# Fitting a helical minibinder to a Chromatiaceae peptidase-family protein

The surface covered by this binder is made mostly of strands and loops, with a small stretch of helix. It offers nonpolar side chains to lie against, along with polar groups and exposed backbone for hydrogen bonding. It belongs to a peptidase S24/S26A/S26B/S26C domain-containing protein from Chromatiaceae.

Target sequence: MPTLFIQRLSQTRITHTSEWIDPGTASMTALPLMGRVSAGRPLEAIEDPNWIEVPEQLAQNAQFALRVRGDSMTEDQIEDGDLILIQPRPNVSDGEVVVALIDGNEATLKRFFRESNHIRLQPAKTGMAPLRYRLDQVEVIGTVTAIMRVVTSGQHDLDD

Starting binder sequence: METREEKLTRLSLEMQRLNAEQREIAEEYHKSPDGKRQRELFSEFMPKAYAYAEAQEEYEELA

Structure prediction before any mutation:
Amino acid sequence: MPTLFIQRLSQTRITHTSEWIDPGTASMTALPLMGRVSAGRPLEAIEDPNWIEVPEQLAQNAQFALRVRGDSMTEDQIEDGDLILIQPRPNVSDGEVVVALIDGNEATLKRFFRESNHIRLQPAKTGMAPLRYRLDQVEVIGTVTAIMRVVTSGQHDLDD
Amino acid sequence: METREEKLTRLSLEMQRLNAEQREIAEEYHKSPDGKRQRELFSEFMPKAYAYAEAQEEYEELA
Repeated sequence: MPTLFIQRLSQTRITHTSEWIDPGTASMTALPLMGRVSAGRPLEAIEDPNWIEVPEQLAQNAQFALRVRGDSMTEDQIEDGDLILIQPRPNVSDGEVVVALIDGNEATLKRFFRESNHIRLQPAKTGMAPLRYRLDQVEVIGTVTAIMRVVTSGQHDLDD
Repeated sequence: METREEKLTRLSLEMQRLNAEQREIAEEYHKSPDGKRQRELFSEFMPKAYAYAEAQEEYEELA
């Protein structure tokens, strides 16, 4: 039976509040899956089912989900293939994990920092340099409020 | 001269309408055969998602 691995994120920094949920015992609701986010590319088409089931409490602050492609956020425990839940917000606080469009085209998943005349988008992977953009180049789509990963029940029994 | 209760009702109805519009766009998004059309539909989706989030915030402040 599949199990959900859930990680909730705070507004200003990732809080590593993790839990395992059996979908059969939780109140669930549906969010639309609206694409994949890969660094440096437009939002990509989805061939997966168009709606995902999420626990209702996670959906309260989210309007849609995206699939993660790539590994630029692994130090924030966001892995390739994860589902990220998005709260639509054009204005965000420093340190939040955001999805943003660059120059109206390229989607990116990074930590957001506002500098005096620039926005710094910071990867969370060792050795990756930040990218800086003028304010008018960046459109924040929203913040990541939660991460979901579907696993088989035996995979999370690594520790007692 | 809108009362608090009338405003809460209007915001709730607005959120319901915006949610239905977002669902219609999401359904068309998933039927679309190419990424250019999907990107256009995402661009139509996002203003409604922002409007929903704004209405929800205002509703929660009043409630």

The 63-residue minibinder meets the target with two helices. On the first, Arg23, Ala26, Tyr29 and His30 lie across the target's Pro32 to Met34 segment and its Asn50 and Trp51. On the second, Phe42, Phe45 and Met46 gather around target Phe64, while Ala49 and Tyr50 meet target Pro88.

All structures here are computed, and the effect of each edit is judged from a predicted interface, with nothing measured. Each trial alters the working design, the best sequence so far, and is compared with it. Edits always refer to binder positions.

## Trial 1: A49L

Replacing Ala49 on the second helix with leucine makes the design rank far worse. Alanine rests against target Pro88, whereas the leucine variant cannot be placed reliably on the target. Crowding is a plausible cause, though there are no dependable new contacts to confirm it. Alanine stays.

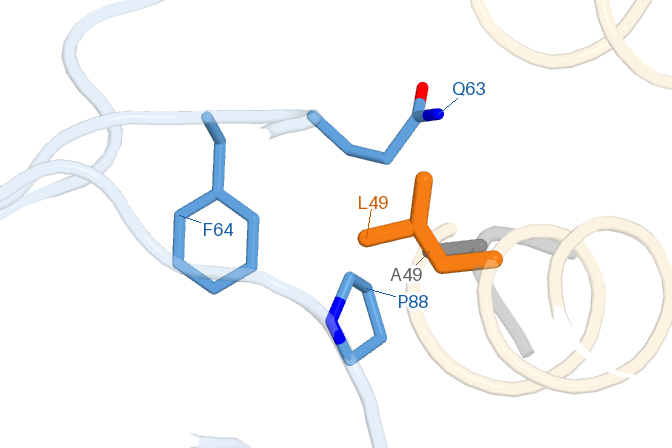
A49L beside target Gln63, Phe64 and Pro88, with the old side chain gray, the new one orange and target residues blue. Each close-up shows one of several predicted models, with close polar atoms joined by dashes; a bond that most other predictions lack is treated as absent in the text.

## Trial 2: R23E

R23E reverses a charge on the first helix and leaves the ranking about the same. Arginine lies against target Trp51, while glutamate only grazes it, so this contact appears to contribute little. The edit is not carried forward.

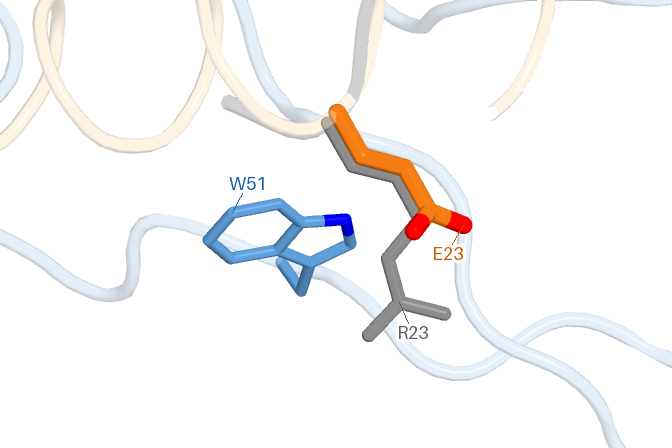
R23E next to target Trp51.

## Trial 3: A49G

With glycine in place of Ala49, the modelled interaction gets stronger. The methyl group that met target Pro88 is gone, and glycine only brushes that residue and target Gln63. Elsewhere, binder Arg23 gains a hydrogen bond to the backbone of target Ala30, and binder His30 settles against target Pro32 and Trp51, although binder Tyr50 loses its bond to the backbone of target Ile141. Removing bulk may let both helices sit more favorably. G49 becomes part of the working design.

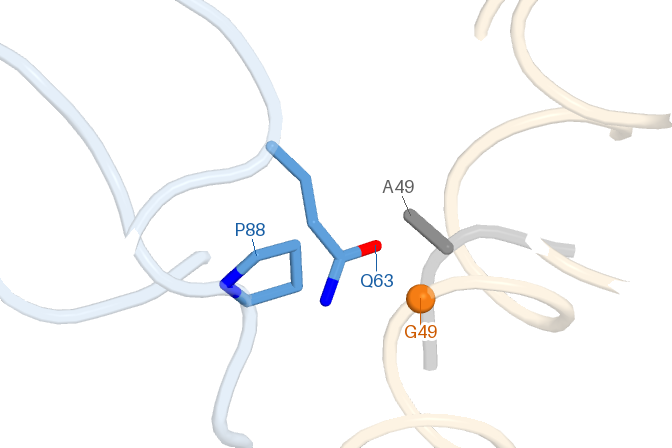
A49G with target Gln63 and Pro88.

## Trial 4: A26K

A26K puts lysine on the first helix, and the variant ranks far worse. Alanine nestles against target Pro32 and Trp51, but with lysine the prediction finds no trustworthy arrangement of the complex. A long, charged side chain probably suits these rings poorly. The edit is dropped.

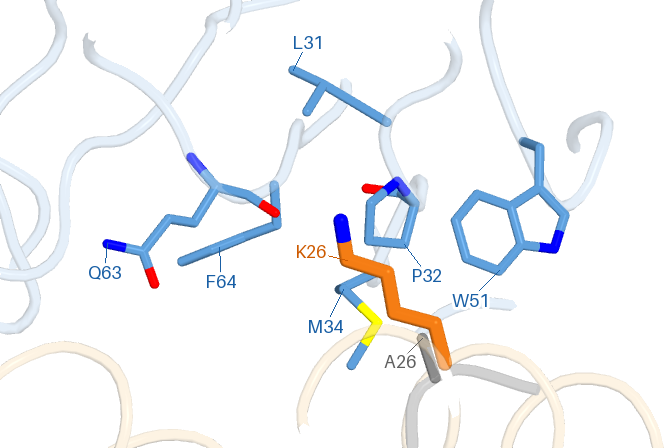
A26K laid onto the earlier design's pose, near target Pro32, Met34 and Trp51.

## Trial 5: E57D

Shortening Glu57 to aspartate on the second helix gives a design that ranks better. Both acids form a salt bridge with target Arg89, and binder Ala53 now also touches target Gln87. Aspartate has one less methylene group, so it may hold the same charge pair with less flexibility or draw the helix closer. The working design takes on E57D.

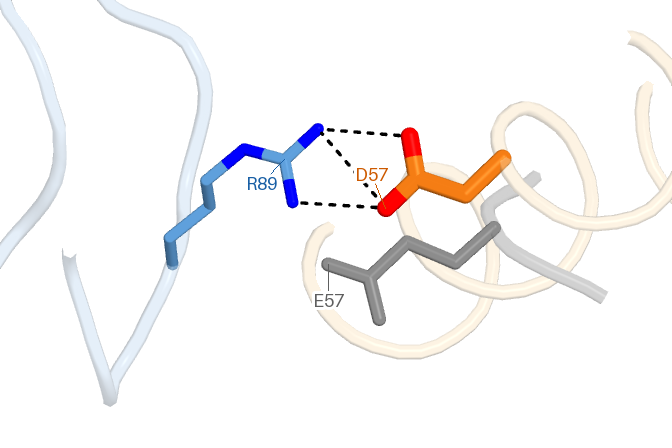
E57D beside target Arg89.

## Trial 6: F42V

The modelled interaction gets weaker when Phe42 becomes valine. From the second helix, phenylalanine spans a hydrophobic patch formed by target Met34, Leu43 and Phe64, of which valine barely reaches Met34. A new contact between binder Phe45 and target Gln63 apparently cannot replace that coverage, and phenylalanine is retained.

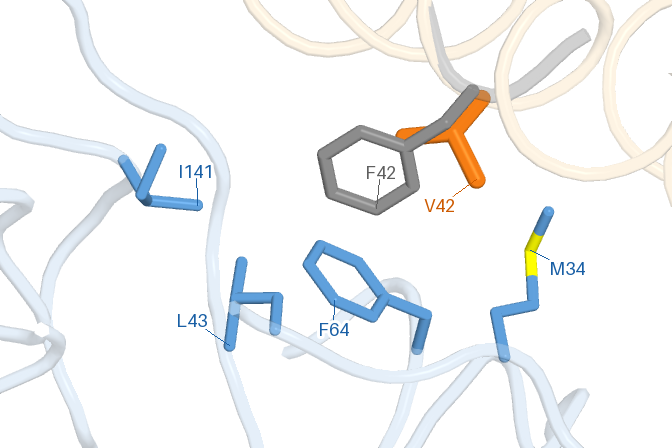
F42V among target Met34, Leu43, Phe64 and Ile141.

## Trial 7: D57G

D57G removes the acidic side chain, and the design ranks worse. The salt bridge to target Arg89 disappears. So do binder Ala53's contact with target Gln87 and binder Gln56's hydrogen bond to the backbone of target Gln60. The charge pair seems to steady this stretch of helix, which glycine may also loosen. Asp57 stays.

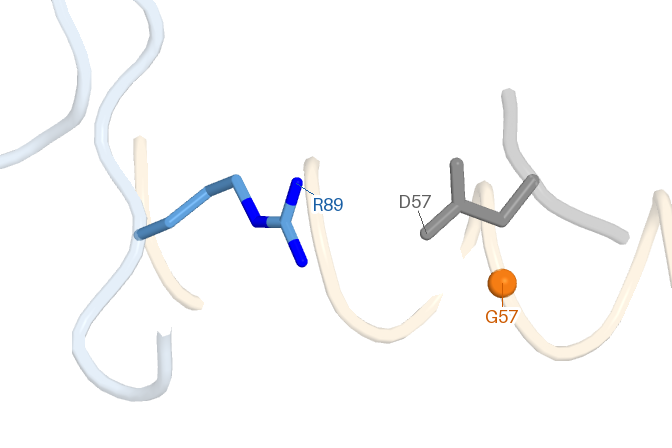
D57G and target Arg89.

## Trial 8: F42H

Histidine in place of Phe42 ranks worse. Its ring still meets target Met34 and Phe64 and reaches target Ile141, but it leaves target Leu43, and binder Ala53 parts from target Gln87. A smaller, more polar ring is probably a poorer partner for this greasy patch. The working design is unchanged.

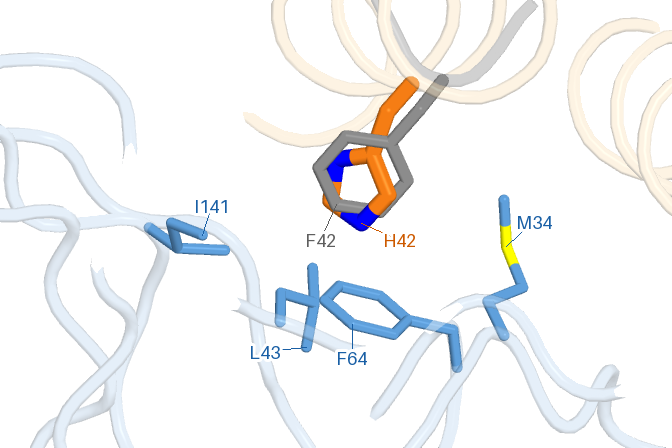
F42H with target Met34, Leu43, Phe64 and Ile141.

## Trial 9: A53L

Enlarging Ala53 to leucine makes the modelled interaction much weaker. Alanine, on the second helix, touches target Gln87 and Arg89. Leucine keeps only the latter contact, and binder Asp57 loses its salt bridge to that same arginine. The added bulk may disturb the neighboring charge pair, and the edit is set aside.

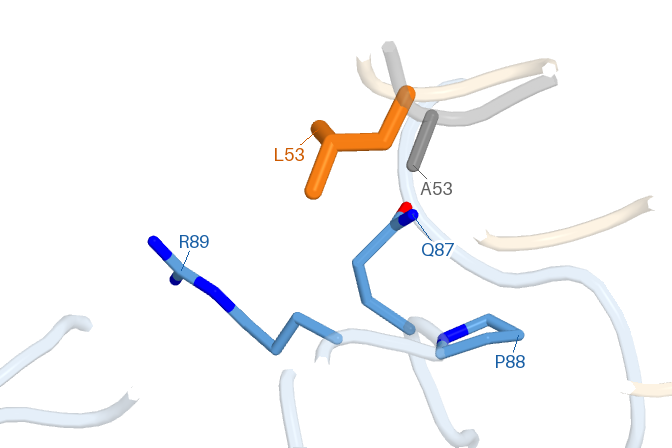
A53L near target Gln87, Pro88 and Arg89.

## Trial 10: G49W+Y50I

Together, G49W+Y50I rank far worse. In the working design, Gly49 skims target Gln63, Gln87 and Pro88, while binder Tyr50 lies along target Pro88, Arg89 and Pro90. The variant has no reliable placement. Tryptophan could crowd the site as leucine seemed to, but losing the tyrosine ring could matter too. The effects cannot be separated, and neither edit is kept.

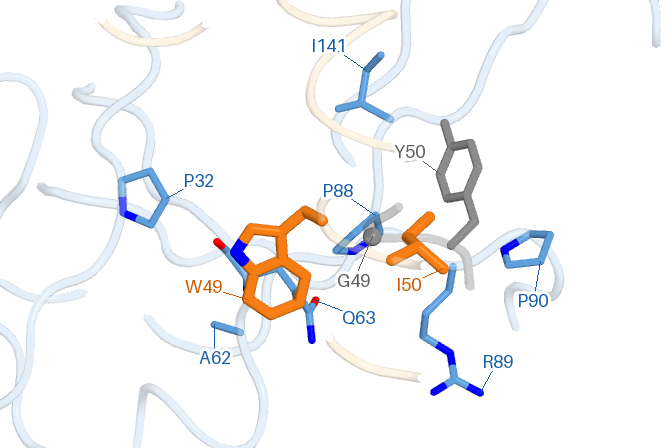
G49W+Y50I with target residues including Gln63, Pro88, Arg89 and Pro90.

## Trial 11: Q56Y

Changing Gln56 to tyrosine strengthens the modelled interaction. At this position, late in the second helix, glutamine forms a hydrogen bond to the backbone of target Gln60. Tyrosine instead rests against target Gln60 and Asn61. Its broad ring may gain more by covering surface than the flexible amide gained from its bond. Q56Y is carried forward.

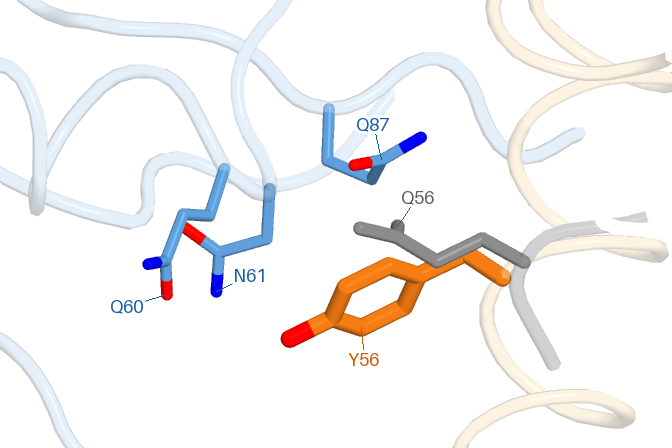
Q56Y alongside target Gln60, Asn61 and Gln87.

## Trial 12: F45W

F45W enlarges an aromatic side chain on the second helix, and the result ranks far worse. Phenylalanine contacts target Met34 and Phe64. Tryptophan keeps Phe64 but trades Met34 for target Gln63 and Pro88. The larger ring may be unable to occupy the same spot, so reaching new neighbors need not mean a better fit. Phe45 remains.

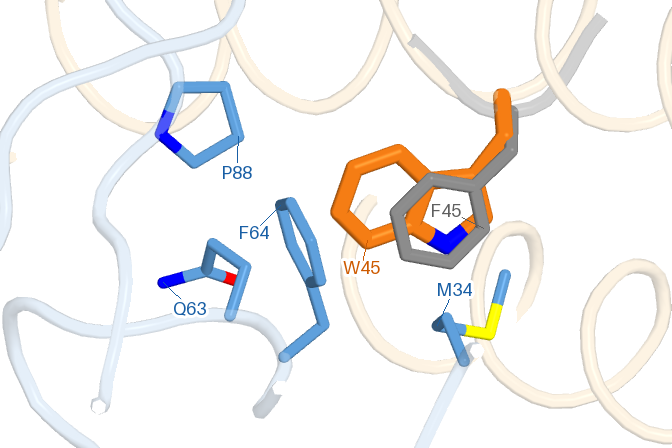
F45W amid target Met34, Gln63, Phe64 and Pro88.

## Trial 13: A26Y

With tyrosine replacing Ala26, the modelled interaction becomes far weaker. Tyrosine retains alanine's contacts with target Pro32 and Trp51, adds target Leu33, Met34 and Asn50, and hydrogen-bonds to the backbones of Leu33 and Asn50. However, binder His30 loses its contact with Pro32 and its bond to the Leu33 backbone. Tyrosine appears to make its contacts at a neighbor's expense, and it is not kept.

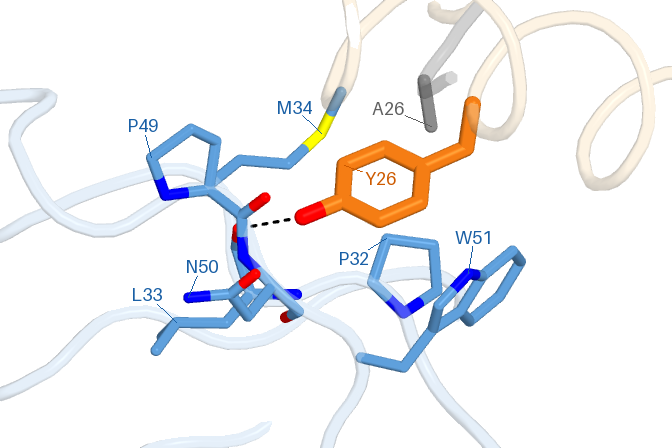
A26Y with target Pro32, Leu33, Met34, Asn50 and Trp51.

## Trial 14: G49I

Isoleucine in place of Gly49 ranks far worse. Glycine lightly touches target Gln87 and Pro88, while the variant yields no dependable complex. Taken with the leucine result, this suggests that the helix passes too close to the target here to admit a branched side chain. Glycine stays.

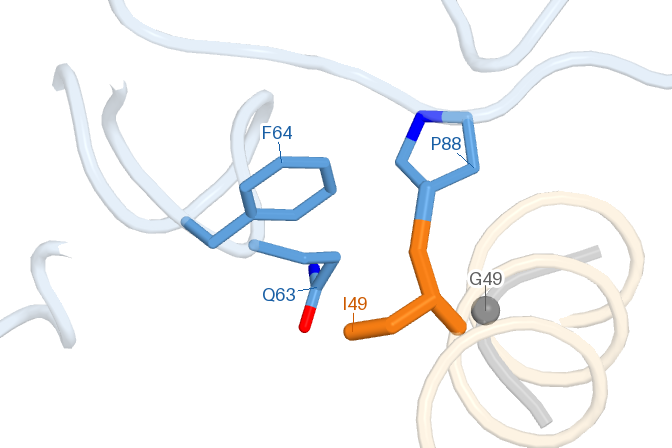
G49I near target Gln63, Phe64 and Pro88.

## Trial 15: H30Y

H30Y exchanges one ring for another on the first helix, and the modelled interaction weakens. Both residues lie against target Pro32, Asn50 and Trp51, and both hydrogen-bond to the backbones of target Leu33 and Asn50. The contacts do not explain the difference. The working design keeps histidine.

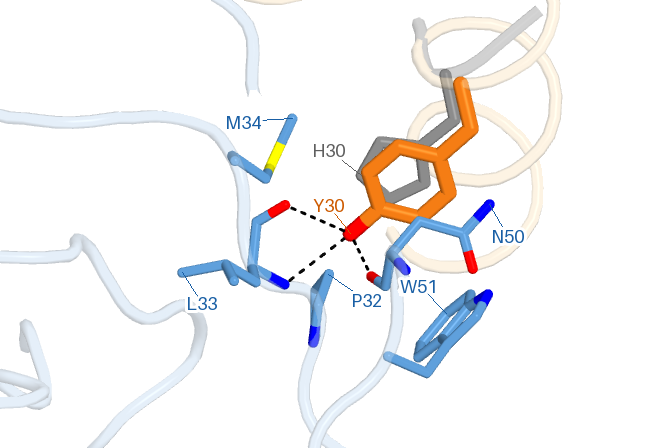
H30Y beside target Pro32, Leu33, Asn50 and Trp51.

## Trial 16: A26E+F42A

A26E+F42A alters both helices and ranks far worse. Beforehand, binder Ala26 meets target Pro32 and Trp51, and binder Phe42 meets target Phe64 and Ile141. Afterward, the binder's position is uncertain. Adding charge at a snug site and stripping a ring from a hydrophobic patch could each contribute, but this trial isolates neither. Both edits are discarded.

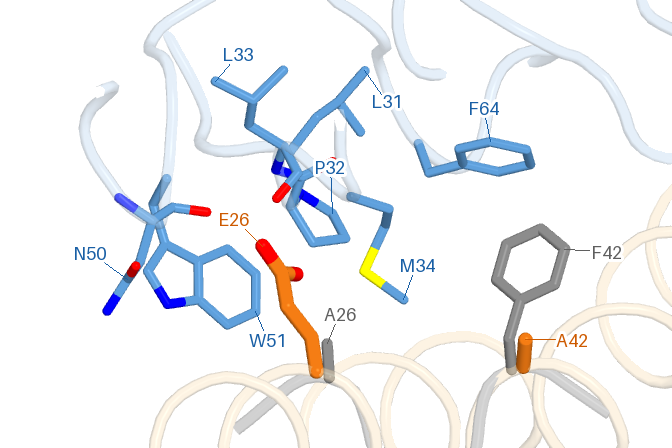
A26E+F42A laid onto the earlier design's pose, with target Pro32, Met34, Trp51 and Phe64.

## Trial 17: A26S

Serine adds only a hydroxyl group to Ala26, and the design ranks far worse. It touches target Pro32 and Trp51 just as alanine does, but binder Arg23 loses its contact with Trp51 and its hydrogen bond to the backbone of target Ala30. Since replacing Arg23 earlier made little difference, those losses may not be the whole cause. Burying a polar group against the rings could itself be costly. Alanine is retained.

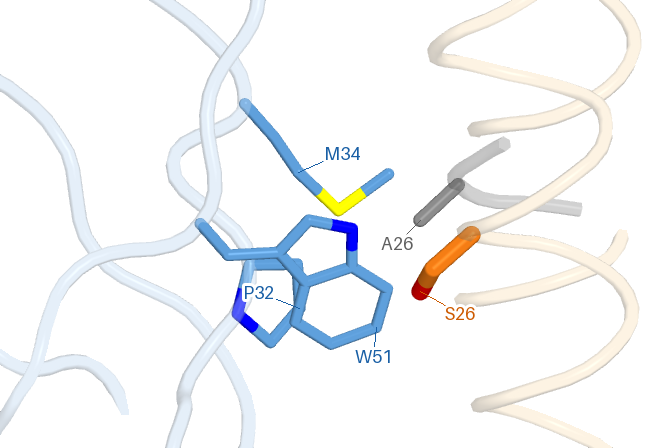
A26S next to target Pro32, Met34 and Trp51.

## Trial 18: Y52R+A53T

The adjacent second-helix edits Y52R+A53T make the modelled interaction stronger. Arginine lies against target Gln63, as tyrosine did. Threonine preserves alanine's contacts with target Gln87 and Arg89 while adding hydrogen bonds to target Gln63 and the backbone of target Pro88. The backbone of binder Gly49 also gains a bond to Gln63.

A compact side chain with a hydroxyl may suit this polar site where the bulkier leucine did not. Neither edit is tested alone, however, so the gain belongs to the pair, and both enter the working design.

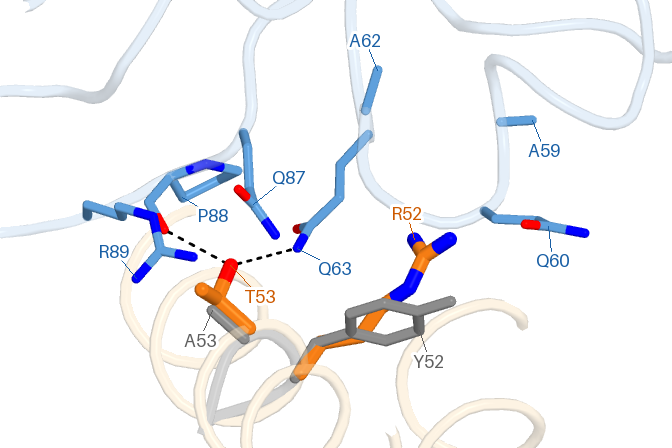
Y52R+A53T with target residues including Gln63, Gln87, Pro88 and Arg89.

## Trial 19: A26K

A26K, now made in the updated working design, again ranks far worse. This time lysine can be placed against target Pro32 and Trp51, alanine's own partners. But binder Arg23 loses Trp51, and binder His30 loses both Pro32 and its bond to the backbone of target Leu33. Lysine seems to pry its neighbors away, and the edit is rejected.

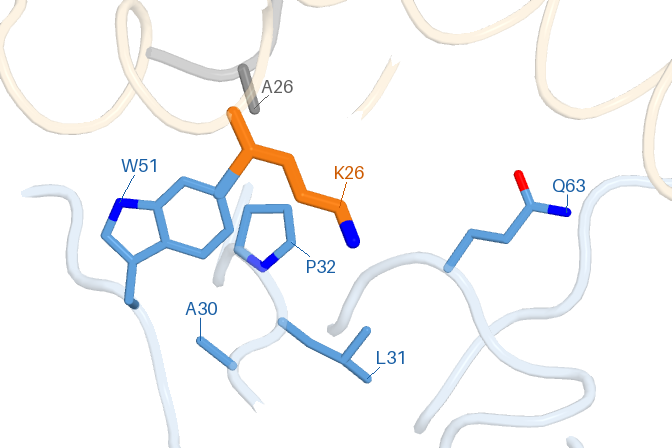
A26K near target Ala30, Leu31, Pro32, Trp51 and Gln63.

## The resulting design

The best design carries A49G+Y52R+A53T+Q56Y+E57D, all on the second helix. It ranks far better than the starting binder, and its interface is predicted with confidence.

Final binder sequence: METREEKLTRLSLEMQRLNAEQREIAEEYHKSPDGKRQRELFSEFMPKGYARTEAYDEYEELA

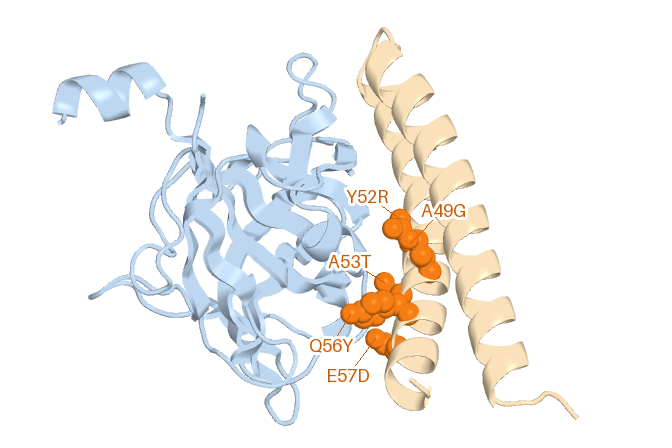
The whole final complex, with the target pale blue, the binder pale orange and side chains that differ from the start shown as orange spheres.

## What this target wants from a binder

On the binder's first helix, the predictions favor a small, nonpolar residue at position 26 against target Pro32 and Trp51. Alanine outranks every replacement tried, even serine. Nearby, binder His30 bonds to exposed target backbone and is preferred to tyrosine, while position 23 tolerates a charge reversal in the starting design.

On the second helix, they favor phenylalanine at positions 42 and 45, covering the hydrophobic patch around target Met34 and Phe64. Smaller or more polar residues at 42 and tryptophan at 45 are best avoided. Binder Met46 and Tyr50 extend the interface over target Pro88, though neither is tested alone. Position 49 does best with glycine and appears to have no room for bulk.

Farther along that helix, the predictions favor Arg52 and Thr53 together near target Gln63, tyrosine at 56 against target Gln60 and Asn61, and a short acid at 57 paired with target Arg89. They disfavor leucine at 53 and removal of that acid. Throughout, added bulk is worth avoiding wherever it costs neighboring residues their predicted contacts.